Changing a minibinder against the Type 1 fimbrial protein

A leucine on one strand of the Type 1 fimbrial protein of Enterobacterales marks the spot where a helix and a strand of the starting 93-residue minibinder both come to rest.

Target sequence: MNIHAIRLAPLSAFCLSALASVMAWGDVPSNLTDATVTFHVQVVSSPCHFQDNTEIIVEMGETSTRTLQTQQYGDWHTFTLGFTECNTDTFQNVAIQFLGTEDTHLPGRLALDSSSGAKGVAIGIYYGNSLVTINNNSAWIPLQVGDNLLPFSARIEKTAEDTLRSGDYTATAHFKLSYL

Starting binder: MEEYKTERGGYSFRVYRIDDNQVALEAELEKPKSEVTNRDLTELMNVAYEVVEEYLRERGLEPDLDGKPPIKMKKLSENKARINVLIPVKRLR

Predicted starting complex, target first:
């Protein structure tokens, strides 16, 4: 694979391309099809000191089934990720991906752990008003030089599942950082 | 500027009104900035929002947390860090 073949494709030509076929058909035929090979680039250095411990616990409180029936979601619960002493010479943005089991009845939300008693709900994770879809990167968040304290929020949300049942619940996600 | 000072959850807070739409909160942590963890920040901010809600209730206001309030951390001394938060507000219903 050659880097310029992937990165130099014109936006319009790349957008109009059908899924490329393998170019291994011998001589150059009258029909040429695009082939795309994607390398995932892992960033091995961080531009910041990440204020980490291995676990962040978000206490979700209590939400009545009546509240979920009437407004479809509970209260916001915030958690904060600290990226301090950032140097933006090489990388100027961060994205966060929350990895976990996606709920089958409410797209983009984190499913409850299977040991949970509650049913018909899932956890939405947000940056500002924007849902951070489970297993997908957030929007790129600009980093300023120095300290960047990013407030995320979680809330319980009623799913499209017909059964809503009260009970205790837990949900588990991991997160992965990408810099650009 | 009307200033409210309180201690809660082992943290010292100052809360004051910036304008009709914003309140500032300042908090101090008794540890070096380099040792402040995401767990510390999450715990502090949850207590901070409780403090702000109490301050605002007496004034017929509530926090407007639809956005993402700016939070900054500064080194105050070798043994202290400071958190500054700008909190949008709206009328209590």
């Amino acid at each position: 694979m050659n880097i310029h073949a992937i990165r130099l494709a014109p936006l319009s030509a790349f957008c109009l391309s059908a899924l490329a076929s393998v170019m291994a058909w011998g001589d150059v035929p009258s029909n040429l099809t695009d082939a795309t090979v994607t390398f995932h680039v892992q960033v091995v250095s961080s531009p910041c000191h990440f204020q980490d411990n291995t676990e962040i616990i978000v206490e979700m409180g209590e939400t009545s089934t009546r509240t979920l029936q009437t407004q479809q979601y509970g209260d916001w619960h915030t958690f904060t990720l600290g990226f301090t002493e950032c140097n933006t010479d090489t990388f100027q943005n961060v994205a966060i991906q929350f990895l976990g089991t996606e709920d089958t009845h409410l797209p983009g939300r984190l499913a409850l752990d299977s040991s949970s008693g509650a049913k018909g709900v899932a956890i939405g994770i947000y940056y500002g008003n924007s849902l951070v879809t489970i297993n997908n990167n957030s929007a790129w968040i600009p980093l300023q030089v120095g300290d960047n304290l990013l407030p995320f929020s979680a809330r319980i949300e009623k799913t499209a599942e017909d059964t809503l049942r009260s009970g205790d619940y837990t949900a588990t996600a991991h997160f992965k950082l990408s810099y650009l | 500027m009307e200033e409210y000072k309180t201690e809660r959850g082992g943290y010292s807070f100052r809360v004051y009104r910036i304008d009709d739409n914003q309140v500032a909160l300042e908090a101090e942590l008794e540890k070096p900035k380099s040792e402040v963890t995401n767990r510390d920040l999450t715990e502090l901010m949850n207590v901070a929002y409780e403090v702000v809600e109490e301050y605002l209730r007496e004034r017929g206001l509530e926090p407007d947390l639809d956005g993402k309030p700016p939070i900054k951390m500064k080194k105050l001394s070798e043994n202290k860090a400071r958190i500054n938060v700008l909190i949008p507000v709206k009328r209590l219903r």

All structures and outcomes here are predicted by models, and none has been checked by experiment. Each variant is made from the parent, the best design so far, and every change is in the binder.

The first variant is R39S/M73F. R39, on the binder's first helix, hydrogen-bonds to the backbone of target E55, and M73, on its fifth strand, rests against target L149. The predicted binding outcome, compared with the parent, is a loss. The model cannot place the variant reliably. Serine may be too short to reach E55, or the rigid ring may fit poorly, but the effects cannot be separated.

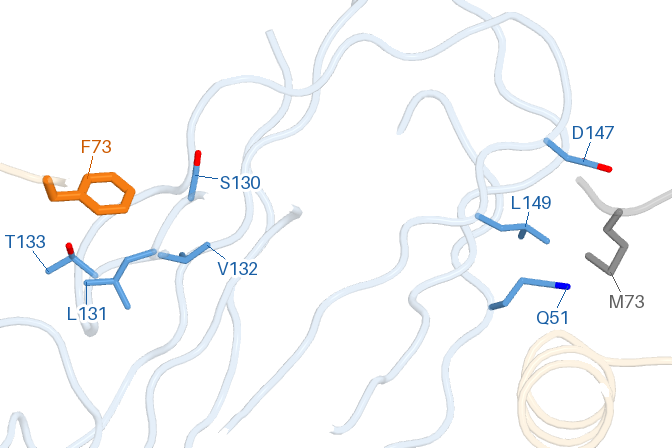
M73F is overlaid on the parent's pose near target Q51, D147 and L149, with the old side chain gray, the new one orange and target residues blue. Throughout, dashed lines are the polar contacts of just the one model drawn; the discussion ignores those that don't recur across predictions.

In K33Y/N38E, loop residue K33 starts out in a salt bridge with target D147. Helix residue N38 nestles among target F50, Q51, I56 and L81 and hydrogen-bonds to the backbone of Q51 and G82. Upon these changes, the complex is predicted to form less readily. No dependable pose emerges. Tyrosine gives up the positive charge, and glutamate lacks asparagine's hydrogen-bond donor, so either could be responsible.

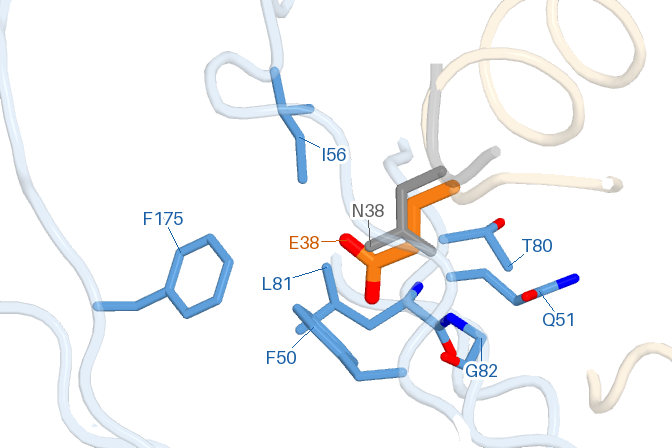
N38E is overlaid on the parent's pose among target F50, Q51, I56, L81 and G82.

N46F/M73I replaces a helix asparagine that hydrogen-bonds to target T78, along with the methionine on target L149. The pair may render the binder less potent than the parent, by the model's estimate. The new contacts are uncertain. A phenyl ring cannot keep the hydrogen bond, and branched isoleucine may adapt less easily than methionine.

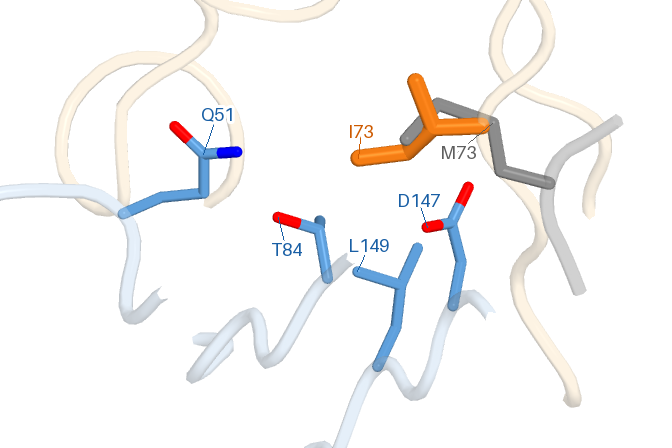
M73I is shown with target Q51, T84, D147 and L149.

R39E/I71M alters the arginine that reaches target E55 and a strand isoleucine lying on target L149 and P151. For this variant, we'd expect binding to be weaker than the parent's. Its placement is unresolved. Repulsion between glutamate and E55 is plausible, as is a looser fit for the flexible methionine.

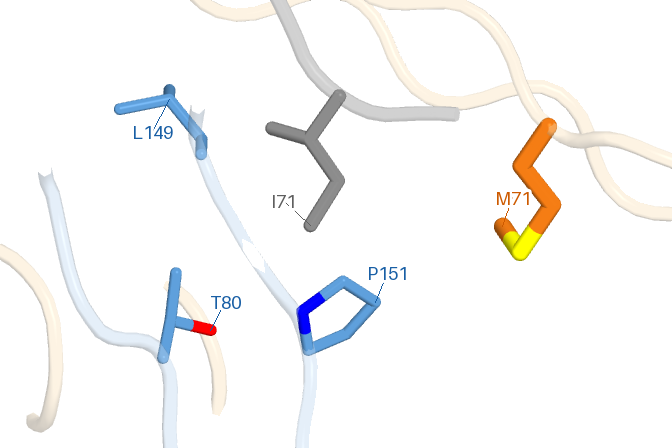
I71M is overlaid on the parent's pose beside target T80, L149 and P151.

N38Y/R39L changes neighboring helix residues that bond to the target backbone, N38 at Q51 and G82, and R39 at E55. Relative to the parent, predicted binding deteriorates. The model settles on no clear arrangement. Tyrosine may be too bulky for the asparagine's niche, and leucine's side chain offers no hydrogen bond.

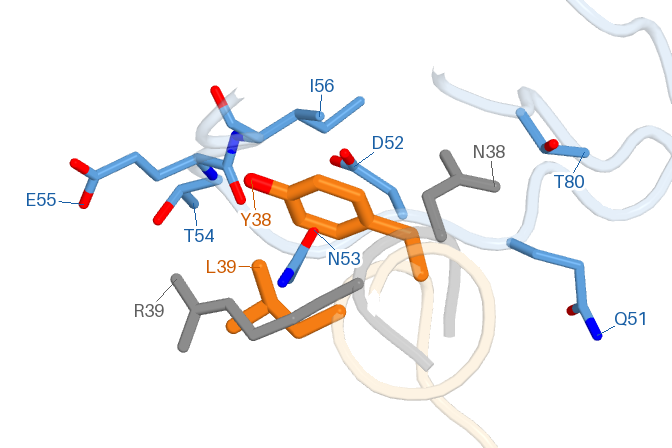
N38Y/R39L is overlaid on the parent's pose near target Q51, N53, E55 and I56.

Y49L is a single change to a helix tyrosine that leans on target T78. The modelled complex binds less tightly than the parent's. There is no trustworthy pose to inspect, but in this background the smaller leucine may fail to replace the ring's broad contact.

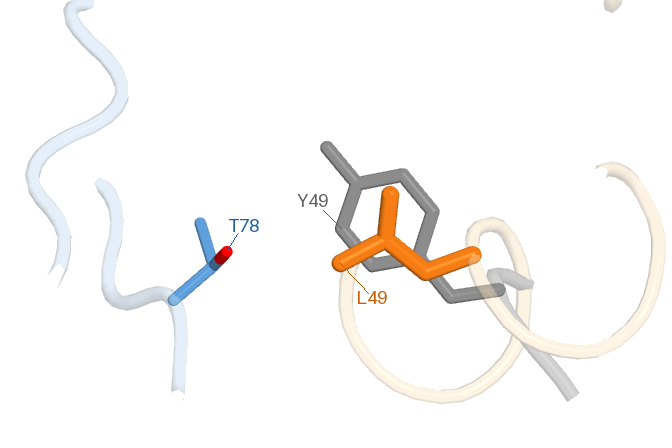
Y49L is shown beside target T78.

N38D/L41I changes the asparagine bonded to target Q51 and G82 and a helix leucine seated on target T80 and L149. Against the parent, the computed outcome is a loss, and the binder's position is left uncertain. Aspartate keeps asparagine's shape but trades its donor for a negative charge, which may suit backbone carbonyls poorly. Isoleucine's different branching could also contribute.

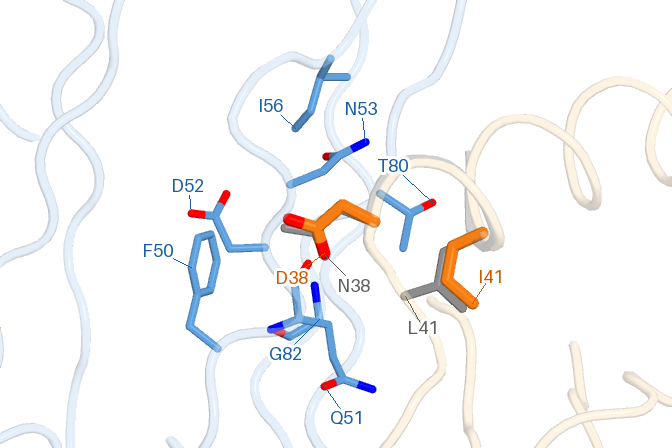
N38D/L41I is overlaid on the parent's pose near target F50, Q51, I56, T80 and G82.

A48G/L65M involves a helix alanine and a loop leucine, neither in sustained contact with the target. With these changes, the complex is predicted to form more readily. M65 now lies against target W76, while G48 makes no lasting contact. Methionine's reach and polarizable sulfur suit an aromatic ring and may explain the gain, though glycine's share is unknown. This variant becomes the parent.

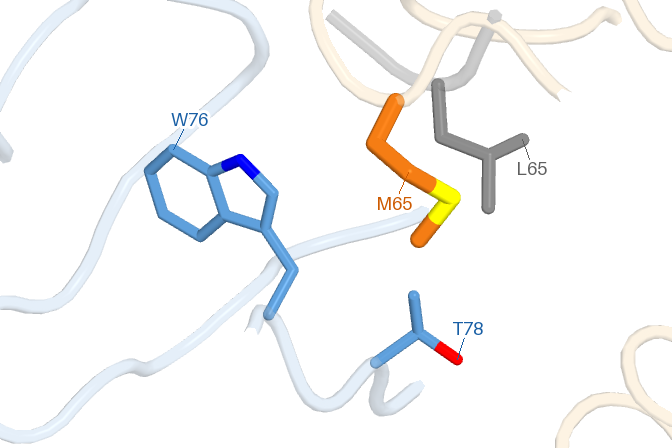
L65M is shown with target W76 and T78.

In L44T/K68V, helix residue L44 has no regular target partner, and loop residue K68 lies along target Y127 and G128. The changes may leave the binder about as potent as the parent, according to the model. T44 finds no partner either, V68 only grazes target Y127 and P151, and binder M65 leaves W76. The thinner contacts do not explain the even result. The parent is kept.

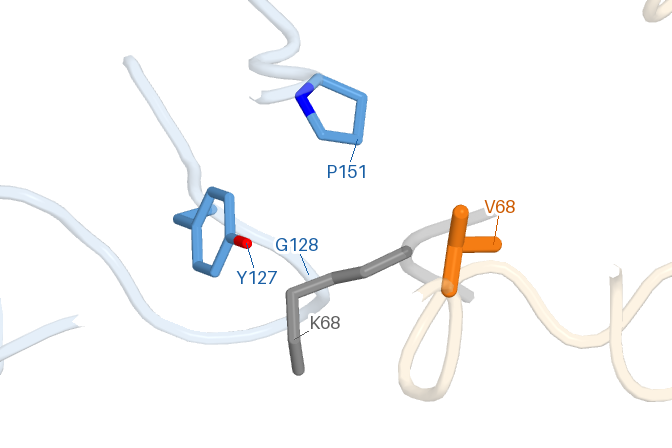
K68V is shown with target Y127, G128 and P151.

M73F now comes alone. In this parent, the methionine lightly brushes target Q51, T84, D147 and L149. We'd expect binding to be much weaker than the parent's. No reliable pose is found. Light as the old contacts are, the space may accept a flexible chain and exclude a rigid ring.

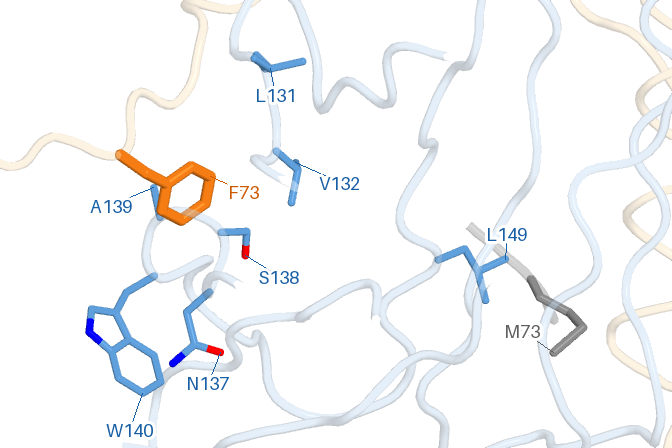
M73F is overlaid on the parent's pose near target L131, V132, W140 and L149.

K33Q changes only the lysine paired with target D147. Relative to the parent, computed binding deteriorates sharply, and the complex has no well-defined geometry. Glutamine is fairly long and polar but neutral, which suggests that the positive charge matters here.

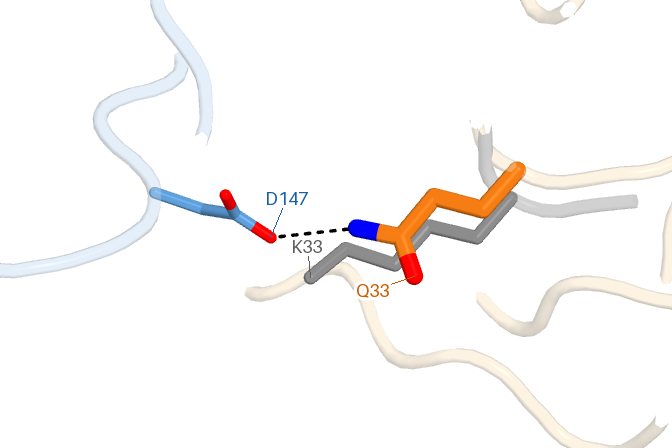
K33Q is shown with target D147.

D64N/M73E combines a change to a loop aspartate that has no stable target contact with one to the methionine skimming target Q51, T84, D147 and L149. The predicted complex binds far less tightly than the parent's. Its contacts cannot be assigned. Glutamate may be unwelcome between acidic D147 and nonpolar L149, although D64N is not ruled out.

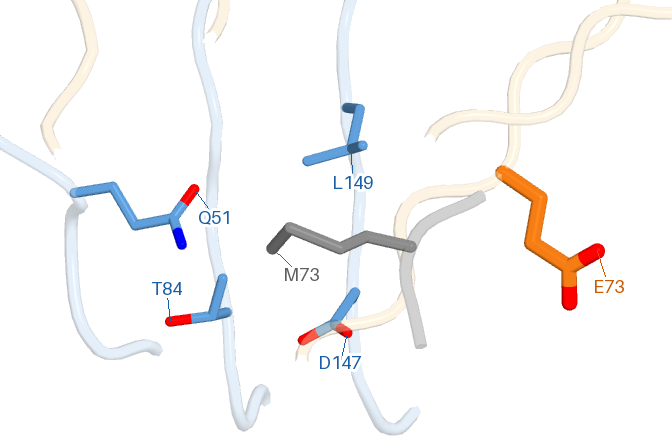
M73E is overlaid on the parent's pose near target Q51, T84, D147 and L149.

N38S shortens the residue that bonds to the backbone of target Q51 and G82 and sits against I56 and L81. The predicted outcome relative to the parent is a loss. The model offers no firm placement. Serine can form hydrogen bonds, but it probably cannot span or fill the niche as asparagine does.

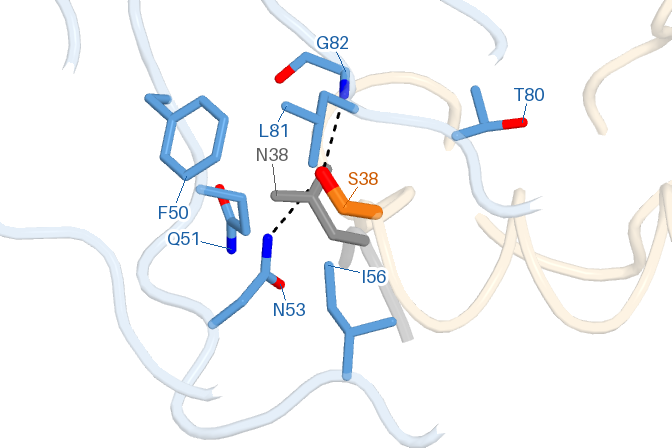
N38S is shown among target Q51, I56, L81 and G82.

Y49L/K68V changes the tyrosine on target T78 and the lysine along target Y127 and G128. Upon these changes, the modelled complex forms more readily. L49 only brushes T78, and V68 skims Y127 and P151. Elsewhere, binder D66 gains a hydrogen bond to the backbone of target N129, binder P70 settles against target N148 and L150, and binder M65 leaves target W76.

The smaller side chains may let the loop and strand reseat. Neither change can take the credit alone: Y49L by itself is unfavorable in the starting design, and K68V paired with L44T is neutral, so context seems to matter. Both are carried into the new parent.

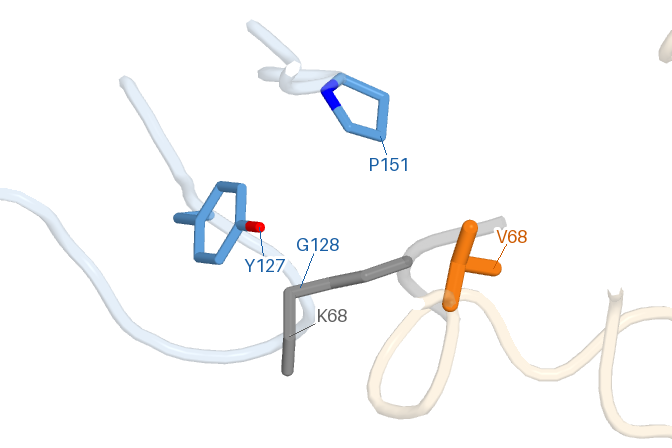
K68V is shown beside target Y127, G128 and P151.

I71T alters the strand residue that covers target L149 and P151 and, in this parent, shares a backbone hydrogen bond with L149. The change may render the binder far less potent than the parent, the model predicts. No convincing pose remains. Threonine keeps the branching but is smaller and polar, so the likely cost is nonpolar packing.

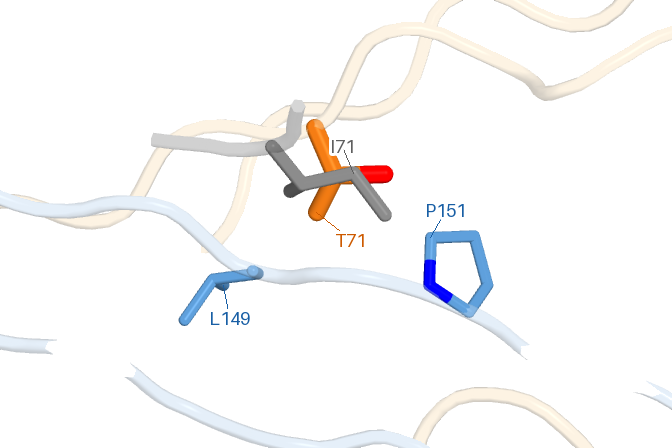
I71T is shown with target L149 and P151.

P70D replaces the adjacent strand proline, which rests on target N148 and L150. For this variant, we'd expect binding to be much stronger than the parent's. D70 itself has no persistent target contact. Binder M65 returns to target W76, and binder V68 sits more fully on target Y127 and P151. Hydrogen bonds from binder N46, D66 and I71 to target T78, N129 and L149, respectively, drop out. Removing proline's backbone constraint may help the preceding loop settle, though this mixed exchange does not fully explain so large a gain. The variant becomes the parent.

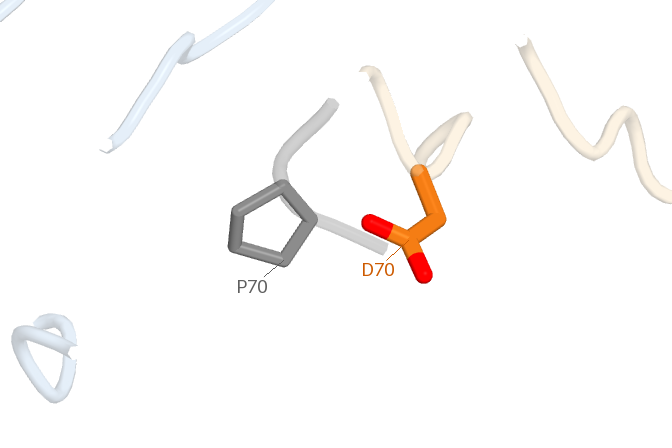
P70D is shown with the earlier binder overlaid on the new pose and no target residue near enough to draw.

K33F/M65K changes the lysine bridging to target D147 and the methionine on target W76. Relative to the parent, predicted binding deteriorates steeply, with no secure pose. Losing the salt bridge would fit the K33Q result, and lysine may also be a poorer partner for W76, but its effect is not isolated.

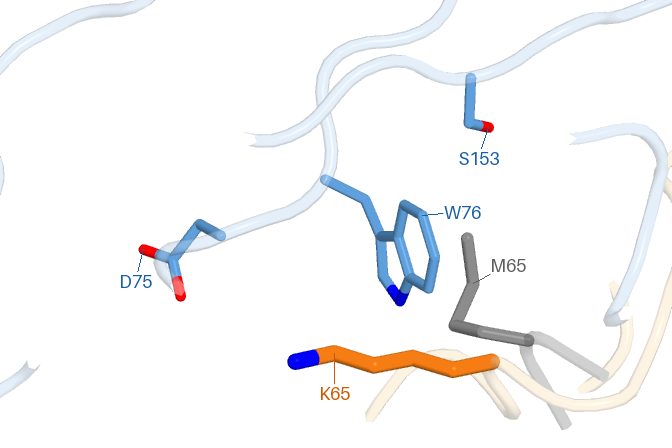
M65K is shown with target D75, W76 and S153.

M73E, by itself, replaces the methionine in glancing contact with target T84, D147 and L149. The computed complex binds far less tightly than the parent's. The pose is again unresolved, but here the loss belongs to this one change. A negative charge near D147 and L149 is a likely cause. The parent stays.

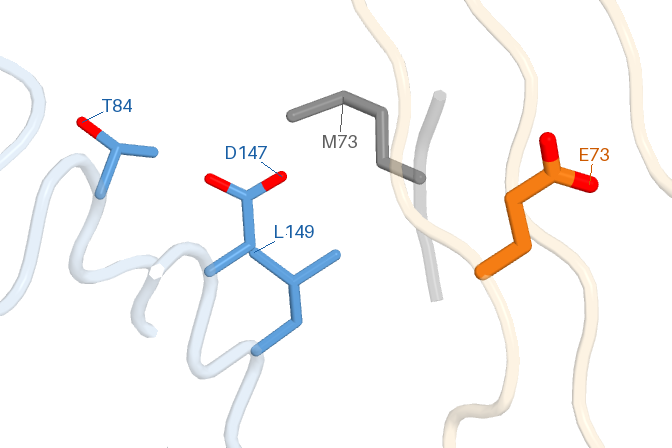
M73E is overlaid on the parent's pose near target T84, D147 and L149.

The best design overall carries A48G/Y49L/L65M/K68V/P70D. It is predicted to bind far better than the starting binder, and its interface is modelled with confidence.

Final binder: MEEYKTERGGYSFRVYRIDDNQVALEAELEKPKSEVTNRDLTELMNVGLEVVEEYLRERGLEPDMDGVPDIKMKKLSENKARINVLIPVKRLR

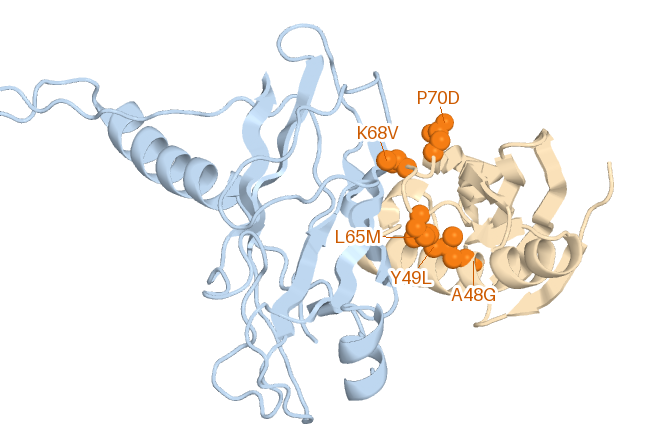
The whole final complex is shown with the target pale blue, the binder pale orange and side chains that differ from the start as orange spheres.

The predictions favor a binder that combines polar anchors with nonpolar packing. Binder position 33 needs a positive charge facing target D147. Position 38 does best with asparagine, which in the final model fits among target N53, I56 and L81 and bonds to the backbone of G82. Along the helix, binder R39, T42 and N46 bond to the target backbone at E55, T80 and T78, while binder L41 covers target T80 and L149, though none of these is changed in isolation. On the binder's strand, the models prefer isoleucine at 71 over target L149 and P151, and flexible, uncharged methionine at 73.

The predicted gains come from changes around these anchors. They put binder M65 on target W76, V68 on target Y127 and P151, and L49 on target T78, each introduced as part of a pair. The clearest single gain comes from aspartate in place of proline at 70, apparently by an indirect route. The predictions argue against neutralizing 33, shortening 38, making 71 smaller and polar, or placing an aromatic ring or a negative charge at 73.